# Substitutions in a nanobody designed against AlkB

The target is the alpha-ketoglutarate-dependent dioxygenase AlkB from Alphaproteobacteria.

Target sequence: MLPPSARYMPDYVDEAYELALLHSIDKSTWLGDLKRRVQHYGFRYDYKARRVTNESYLGPLPDWLAILSDRLRKDSIFQAHPDQVIVNEYFPGQGIAPHVDCEPCFGEIIASLSLGSACLMEFSDIHSGHTATQVLAPRSLLVLSDDARFNWTHGIPARKSDVIDGKKIARGRRVSLTFRTVITK

Starting nanobody, numbered sequentially along the chain: QVQLQQSGGGLVQAGGSLRLSCAASGRTFSSYGMGWFRQAPGKEREFVGGISHDGRYTTYADSVRGRFTISRDDAKATVYLQMNSLKPEDTAVYYCATFRDGPDLDEASLADIWGQGTQVTVSS

Predicted structure:
Amino acid sequence: MLPPSARYMPDYVDEAYELALLHSIDKSTWLGDLKRRVQHYGFRYDYKARRVTNESYLGPLPDWLAILSDRLRKDSIFQAHPDQVIVNEYFPGQGIAPHVDCEPCFGEIIASLSLGSACLMEFSDIHSGHTATQVLAPRSLLVLSDDARFNWTHGIPARKSDVIDGKKIARGRRVSLTFRTVITK
Amino acid sequence: QVQLQQSGGGLVQAGGSLRLSCAASGRTFSSYGMGWFRQAPGKEREFVGGISHDGRYTTYADSVRGRFTISRDDAKATVYLQMNSLKPEDTAVYYCATFRDGPDLDEASLADIWGQGTQVTVSS
């Protein structure tokens, strides 16, 4: 099921809040540098250089993200307010290759809120090769810490559908909000 | 001047195998992840697979998963693409590219340096 030290929290936000978040996201400016569209808040992440510096700072999170950042701290998911958020949009056929989030860029906790359509996330233990999968349902929060953060890759296959409980389920538009703490030097 | 030099292509019958090589010069090879892409005539360049800078993990397009294997030899500054069970649909010019490591090895726009391309032709 999940890697060790991963947490999956279904219905972390309700449907009304999901719609409000999507409304705020859809009114904001998208960057088109990747095949998928992204928005950066707090700090801009340089995908080509794979780094975040003090020059990358974009200012505080907007209020609609700051509320979630505060909730994540108050819920003891983070020790300090996460100060960086990337919004990712995935259409059917889009994914993200297996990876570990940039270790010198971001702290020990990664939290990803899923909105819109469900998808299947795949995990692989870097050392043993053991694999795991998790359906990321709409409004769910995935939290990666310790072993899951550093020793397991995570990714979303670039597919138009997933097989869930033996059934082929078509993907729709998925949006994720990934919260992290930036390590600055 | 940093370059990627490719070799190993050619003509092969369906079901056969080829190994492509991509050798780097003029840089510290171990600092980069590597990606393989291919382009058939009249089609957009598509991702084939990639390998992290330290070789800890690989990723593959669904169309080649289980048939292709990427490996790296840092002493020779070379990445290999072992292609088994080749199909006519694998016919393309294959390109290697360097990346700073990360999840977006399949994003051609993020590549630093490209190899010159190697033709692979799979006959039925």

All structures and binding effects described here are computed rather than measured.

## R100Q

With R100Q, predicted binding stays about level with the starting nanobody, the first parent. In CDR3, Arg100 lies against target Lys48, Ala49 and Arg50, whereas glutamine only grazes Lys48 and Arg50. The lost packing may matter little, or be offset by removing a positive charge from a basic patch.

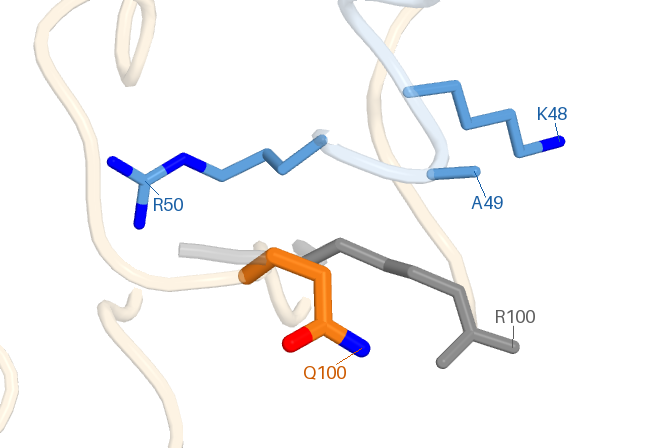
R100Q beside target Lys48, Ala49 and Arg50, with the old side chain gray, the new one orange and target residues blue. Only one of the repeated predictions is pictured each time, with dashes for its possible hydrogen bonds; the text goes by what most predictions agree on, which may be fewer bonds.

## R100K + D101N + S109R

The R100K + D101N + S109R variant is predicted to engage the target far less strongly than the parent. In the parent's CDR3, the backbone of Asp101 hydrogen-bonds to target Arg50, and Ser109 bonds to the backbone of target Asp33. The variant cannot be placed reliably. Added positive charge near basic target loops is a possible cause, but no substitution can be singled out.

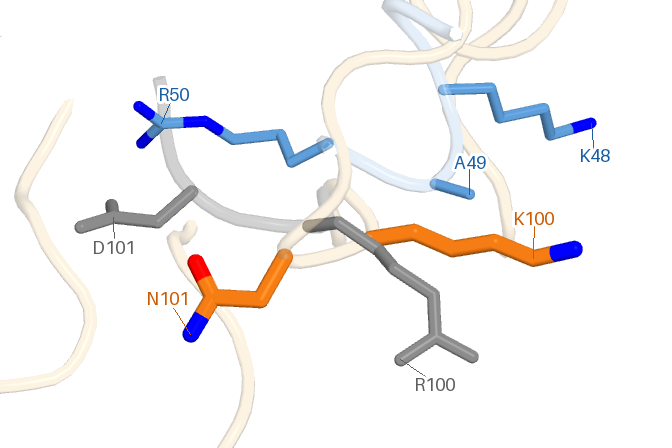
R100K and D101N laid onto the parent's pose, near target Lys48, Ala49 and Arg50.

## E107Y

Predicted affinity after E107Y is greatly reduced. Glu107 of CDR3 rests against target Leu34 and Lys35 and hydrogen-bonds to the Lys35 backbone. With tyrosine, no dependable binding geometry emerges, suggesting that a bulky, neutral ring is a poor replacement for an acid beside this basic loop.

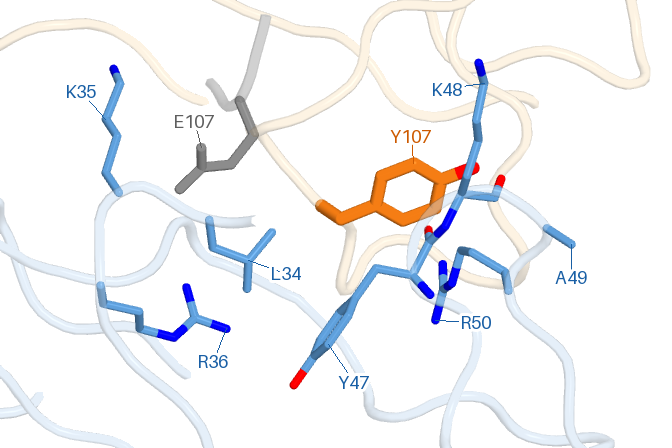
E107Y laid onto the parent's pose, near target Leu34 to Arg36 and Tyr47 to Arg50.

## G102S + P103M + S109G

The binder carrying G102S + P103M + S109G roughly matches the parent in predicted binding, and the parent is kept. Within CDR3, Ser102 only brushes target His99, Met103 keeps proline's contact with His99 but not Ile96, and Gly109 gives up the bond to target Asp33.

Elsewhere, binder Arg100 and Asp101 lose their packing and hydrogen bond, respectively, with target Arg50, and binder Asp54 approaches the like-charged target Glu103. New bonds from binder Arg56 and Tyr57 to the backbones of target Phe150 and Val100 may compensate.

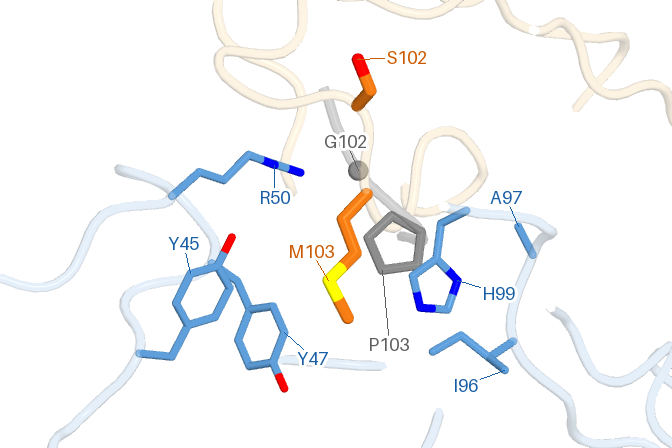
P103M and G102S near target Tyr45, Tyr47, Arg50, Ile96, Ala97 and His99.

## D101N + P103G + D104F

The model estimates that D101N + P103G + D104F sharply diminishes binding. These CDR3 substitutions remove the acid of Asp101 near target Arg50, the proline ring that meets target Ile96 and His99, and the salt bridge from Asp104 to target Arg36. The variant's placement is uncertain, and lost charge pairing and a looser loop could both contribute.

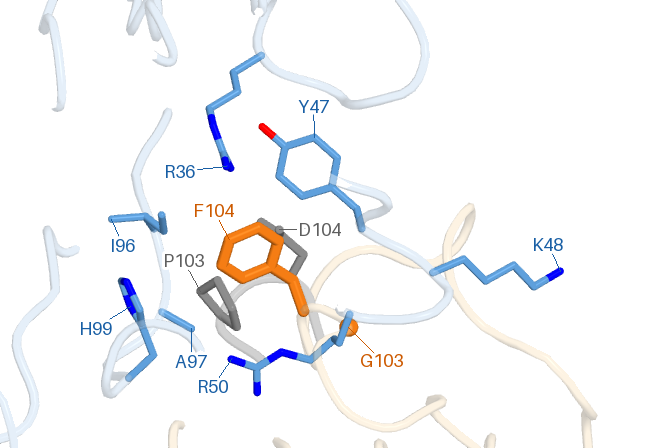
D104F and P103G laid onto the parent's pose, near target Arg36, Tyr47, Ile96 and His99.

## S31R

With S31R, predicted binding rises greatly, and this design becomes the parent. Neither serine nor arginine at this CDR1 position makes a lasting target contact, but the nanobody shifts on the target.

Tyr57 in CDR2 leaves target Thr153, settles against Gly95 and hydrogen-bonds to the Ile96 backbone. Framework Phe47 gains contact with target Lys35, while binder Arg56 and Arg100 withdraw from target Ile126 and Arg50, respectively. The gain plausibly comes from this new seating, although the contacts do not explain how Arg31 brings it about.

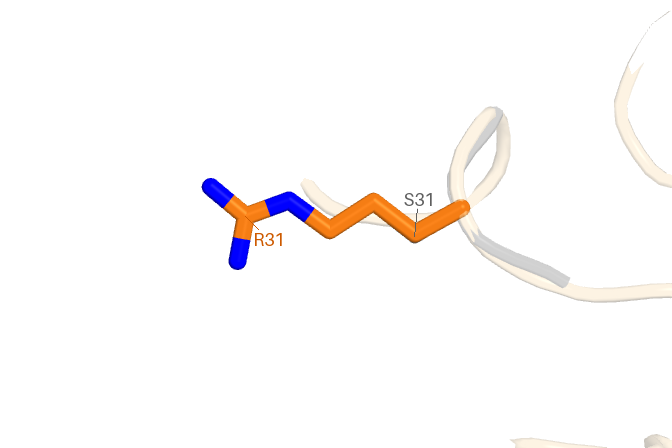
S31R with the old binder laid onto the new pose, and no target residue close enough to be drawn.

## Y57F + T59I + D101R

The Y57F + T59I + D101R variant is expected to engage the target much less strongly than the parent, and it has no trustworthy pose. The parent's Tyr57 lies across target Gly95 to Pro98, Pro157 and Ala158, while nearby Thr59 only skims target Gly93 and Ala158. Phenylalanine lacks tyrosine's hydrogen-bonding hydroxyl, and Arg101 would bring a like charge toward target Arg50. Either could be costly.

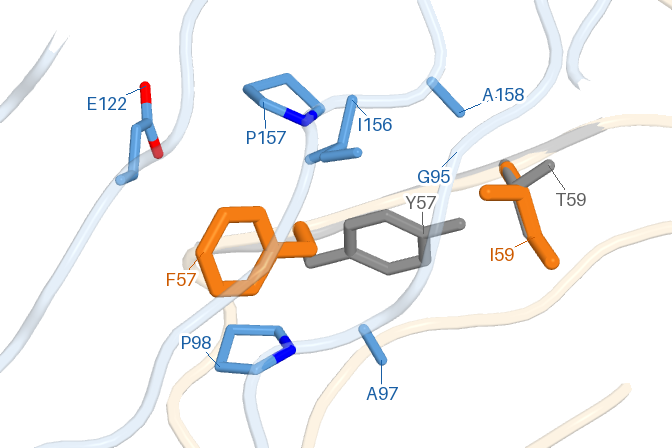
Y57F and T59I laid onto the parent's pose, near target Gly95, Ala97, Pro98 and Ile156 to Ala158.

## R56H + G102Q + L110M

Computed affinity after R56H + G102Q + L110M is much lower. In CDR2, His56 loses arginine's faint contacts with target Ser124, Gly129 and Thr131. In CDR3, Met110 meets target Tyr47 and Lys48 as leucine does, and Gln102 adds bonds to their backbones and packing against target Arg50. These contacts do not account for the decline, and they show that a richer interface need not be predicted to bind better.

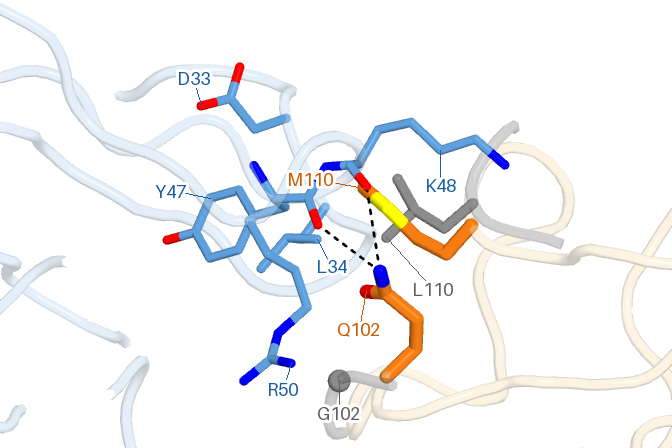
L110M and G102Q near target Asp33, Leu34, Tyr47, Lys48 and Arg50.

## S52G + Y57H + D104L

The binder carrying S52G + Y57H + D104L falls far short of the parent in predicted binding and finds no convincing placement. Ser52 in CDR2 has no persistent target contact to lose. Histidine, however, offers a smaller ring than Tyr57 to the target surface around Pro98 and Pro157. Leu104 might preserve aspartate's packing against target Leu34, but it cannot form the salt bridge to Arg36.

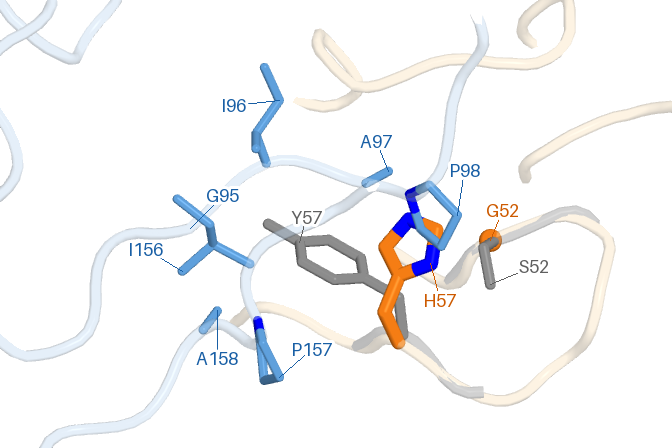
Y57H and S52G laid onto the parent's pose, near target Gly95 to Pro98 and Ile156 to Ala158.

## R56Y + R100L + P103E

By the model's estimate, R56Y + R100L + P103E severely weakens binding, leaving the pose unresolved. In the parent, Arg56 is peripheral and Arg100 no longer holds a stable contact. Pro103 sits against target Ile96, Ala97 and His99 and shares a backbone hydrogen bond with Ala97. A flexible, charged glutamate may suit that site poorly, though its effect is not isolated.

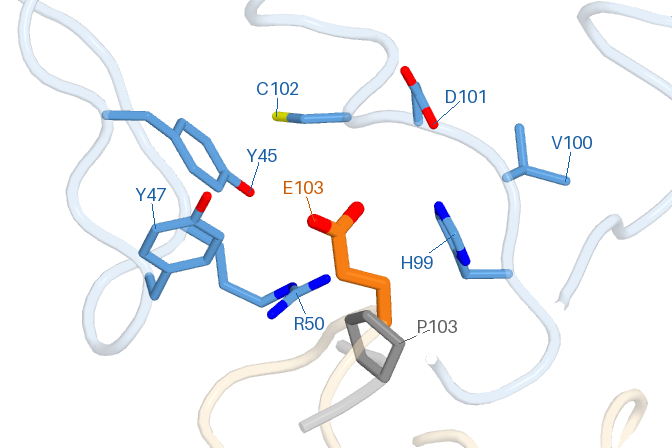
P103E near target Tyr45, Tyr47, Arg50 and His99 to Cys102.

## E107D

With E107D, predicted binding drops steeply. Aspartate keeps the charge but is a methylene shorter, and it only grazes target Asp33, Leu34 and Lys35. Glutamate's close packing and its bond to the Lys35 backbone disappear, as does the packing of binder Asp101 against target Arg50. In this parent, charge alone appears insufficient without a hold on the target loop.

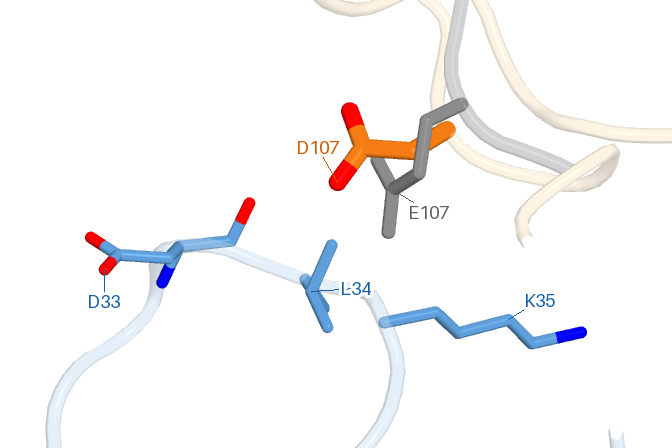
E107D beside target Asp33, Leu34 and Lys35.

## D101N

The D101N variant is predicted to engage the target less strongly than the parent. Asn101 still lies against target Arg50, but the hydrogen bond from its backbone to that residue is gone. Losing this bond, along with a negative charge beside the arginine, may explain the decline in this setting.

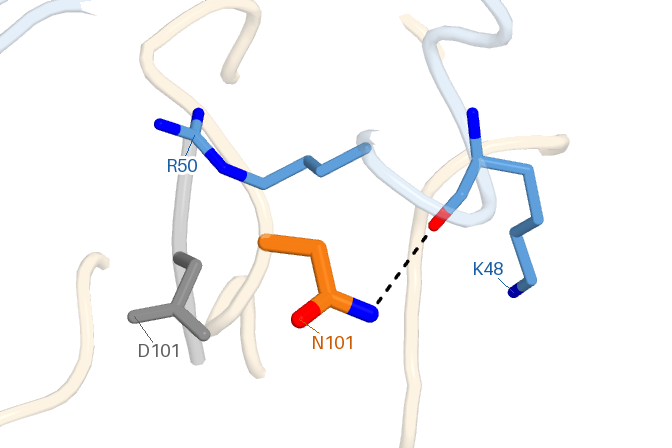
D101N beside target Lys48 and Arg50.

## D101N + E107D + S109K

Predicted affinity after D101N + E107D + S109K is improved, and this design becomes the parent. Asn101 again touches target Arg50 without the hydrogen bond. This time Asp107 rests on target Leu34 and does bond to the Lys35 backbone. Where Ser109 only brushed target Lys48, the longer Lys109 reaches the backbone of target Gly32. Binder Tyr57 also gains a bond to the target Gly95 backbone.

D101N and E107D each lower predicted binding alone, so their effects depend on context. Lys109 may position CDR3 so that the shorter aspartate can reach, but S109K is not tested alone, and the gain belongs to the combination.

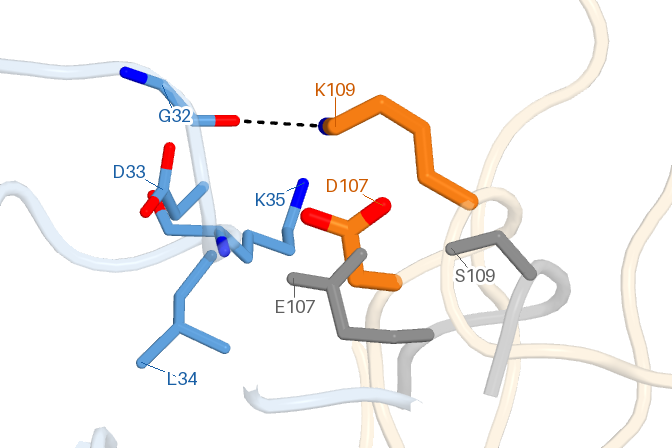
E107D and S109K beside target Gly32, Asp33, Leu34 and Lys35.

## F29S + P103G + D104N

The binder carrying F29S + P103G + D104N greatly underperforms the parent in predicted binding and cannot be positioned with confidence. Phe29 in CDR1 makes no regular target contact, though it may support its own loop. Gly103 removes the ring facing target Ile96 and His99. Asn104 resembles aspartate in shape but lacks the charge to pair with target Arg36.

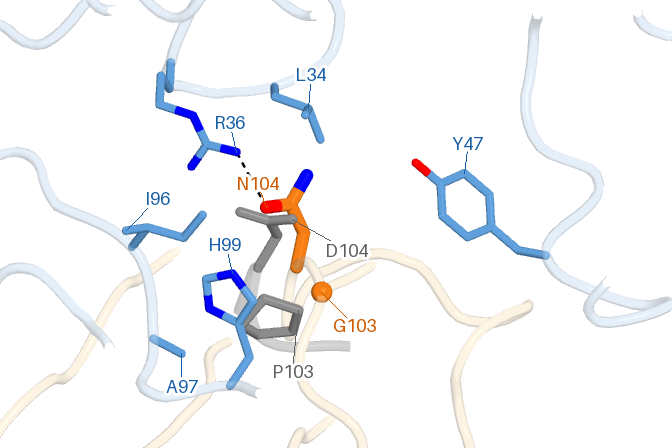
D104N and P103G near target Leu34, Arg36, Tyr47, Ile96, Ala97 and His99.

## T59G + D104I + K109I

The model estimates that T59G + D104I + K109I strongly diminishes binding, and it yields no reliable complex. Thr59 has only marginal contacts to lose. The isoleucines, however, cannot reproduce Asp104's salt bridge to target Arg36 or a lysine side-chain bond to the target Gly32 backbone. CDR3 plausibly loses its polar attachments along this target loop.

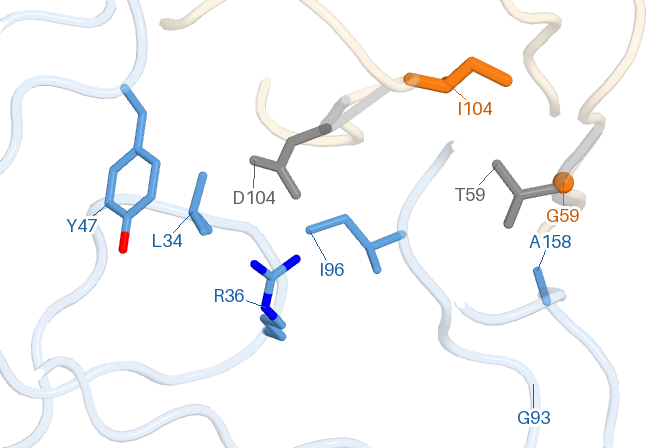
D104I and T59G laid onto the parent's pose, near target Leu34, Arg36, Gly93 and Ala158.

## R56N + N101L + P103T

With R56N + N101L + P103T, predicted binding falls a long way and the pose becomes uncertain. The parent's Arg56 only skims target Ser124. Leu101 would present a nonpolar group to target Arg50, and Thr103 would replace the rigid ring beside target Ile96, Ala97 and His99. Their separate contributions cannot be resolved.

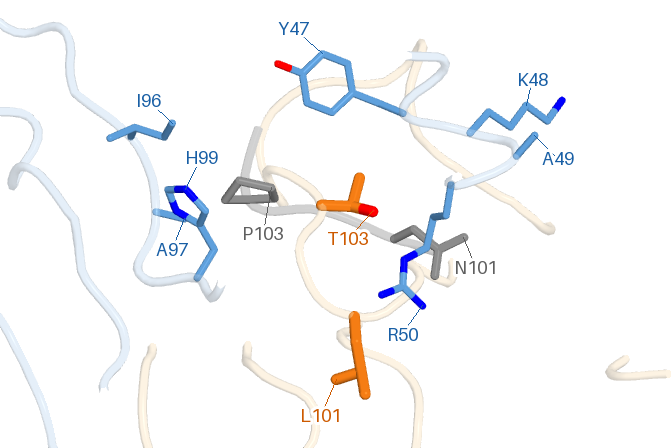
P103T and N101L near target Tyr47 to Arg50, Ile96, Ala97 and His99.

## P103G

The P103G variant is expected to engage the target less strongly than the parent. Glycine keeps the backbone bond with target Ala97 but loses proline's packing against Ile96, Ala97 and His99. The nanobody shifts, and its Tyr57 loses the bonds to target Gly95 and Ile96, along with its packing against Ile96.

New contacts from binder Arg56, Arg100 and Asp106 to target Ile126, Ala49 and Lys35, respectively, do not make up the difference. The proline ring therefore seems both to fill its own site and to help keep CDR2 seated.

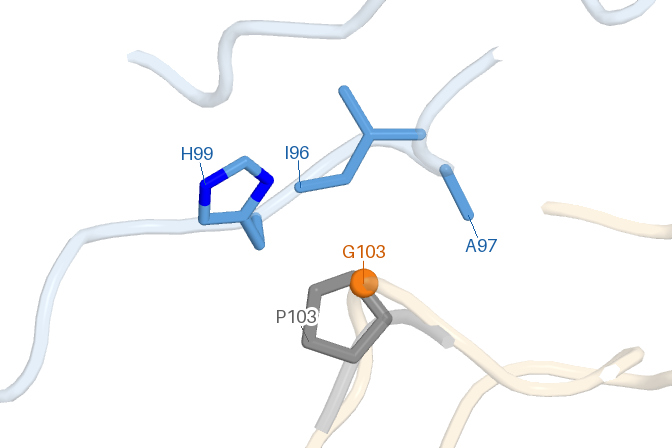
P103G beside target Ile96, Ala97 and His99.

## The final design and what the predictions favor

The best design carries S31R + D101N + E107D + S109K. It is predicted to bind far better than the starting nanobody, and its interface is modelled with confidence.

Final sequence: QVQLQQSGGGLVQAGGSLRLSCAASGRTFSRYGMGWFRQAPGKEREFVGGISHDGRYTTYADSVRGRFTISRDDAKATVYLQMNSLKPEDTAVYYCATFRNGPDLDDAKLADIWGQGTQVTVSS

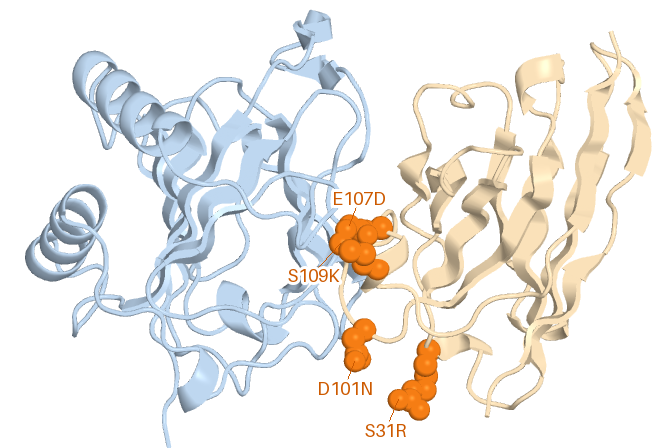
The final complex, with the target pale blue, the binder pale orange and side chains that differ from the start as orange spheres.

On the target's Gly95 to His99 loop, the predictions favor rings combined with backbone hydrogen bonds. Binder Tyr57 bonds to target Gly95 and Ile96 and extends over Pro98, Pro157 and Ala158, while binder Pro103 and Leu105 meet target Ala97. Glycine at binder position 103 is disfavored, and methionine is tolerated only in a combination tested in the starting pose. Arg31 is favored despite making no steady contact, apparently through its effect on this seating.

Along target Gly32 to Arg36, the predictions favor polar side chains that reach their partners. Binder Asp104 pairs with target Arg36, an acid at binder position 107 bonds to the Lys35 backbone, and binder Lys109 bonds to Gly32. Glutamate serves at 107, whereas aspartate is favored only alongside Asn101 and Lys109.

Near target Tyr47 to Arg50, the favored design places Leu110 against Tyr47 and Lys48, the Ala111 backbone against Lys48, and a small polar residue at 101 against Arg50. Its framework adds a salt bridge from Asp62 to target Lys160 and bonds from Arg65 to the backbones of target Gly93 and Ala158, although these positions are never varied.

The predictions argue against tyrosine at binder position 107 and against making E107D or D101N alone. They also suggest keeping Tyr57 and Asp104: every design replacing either fares far worse, though always with other substitutions present.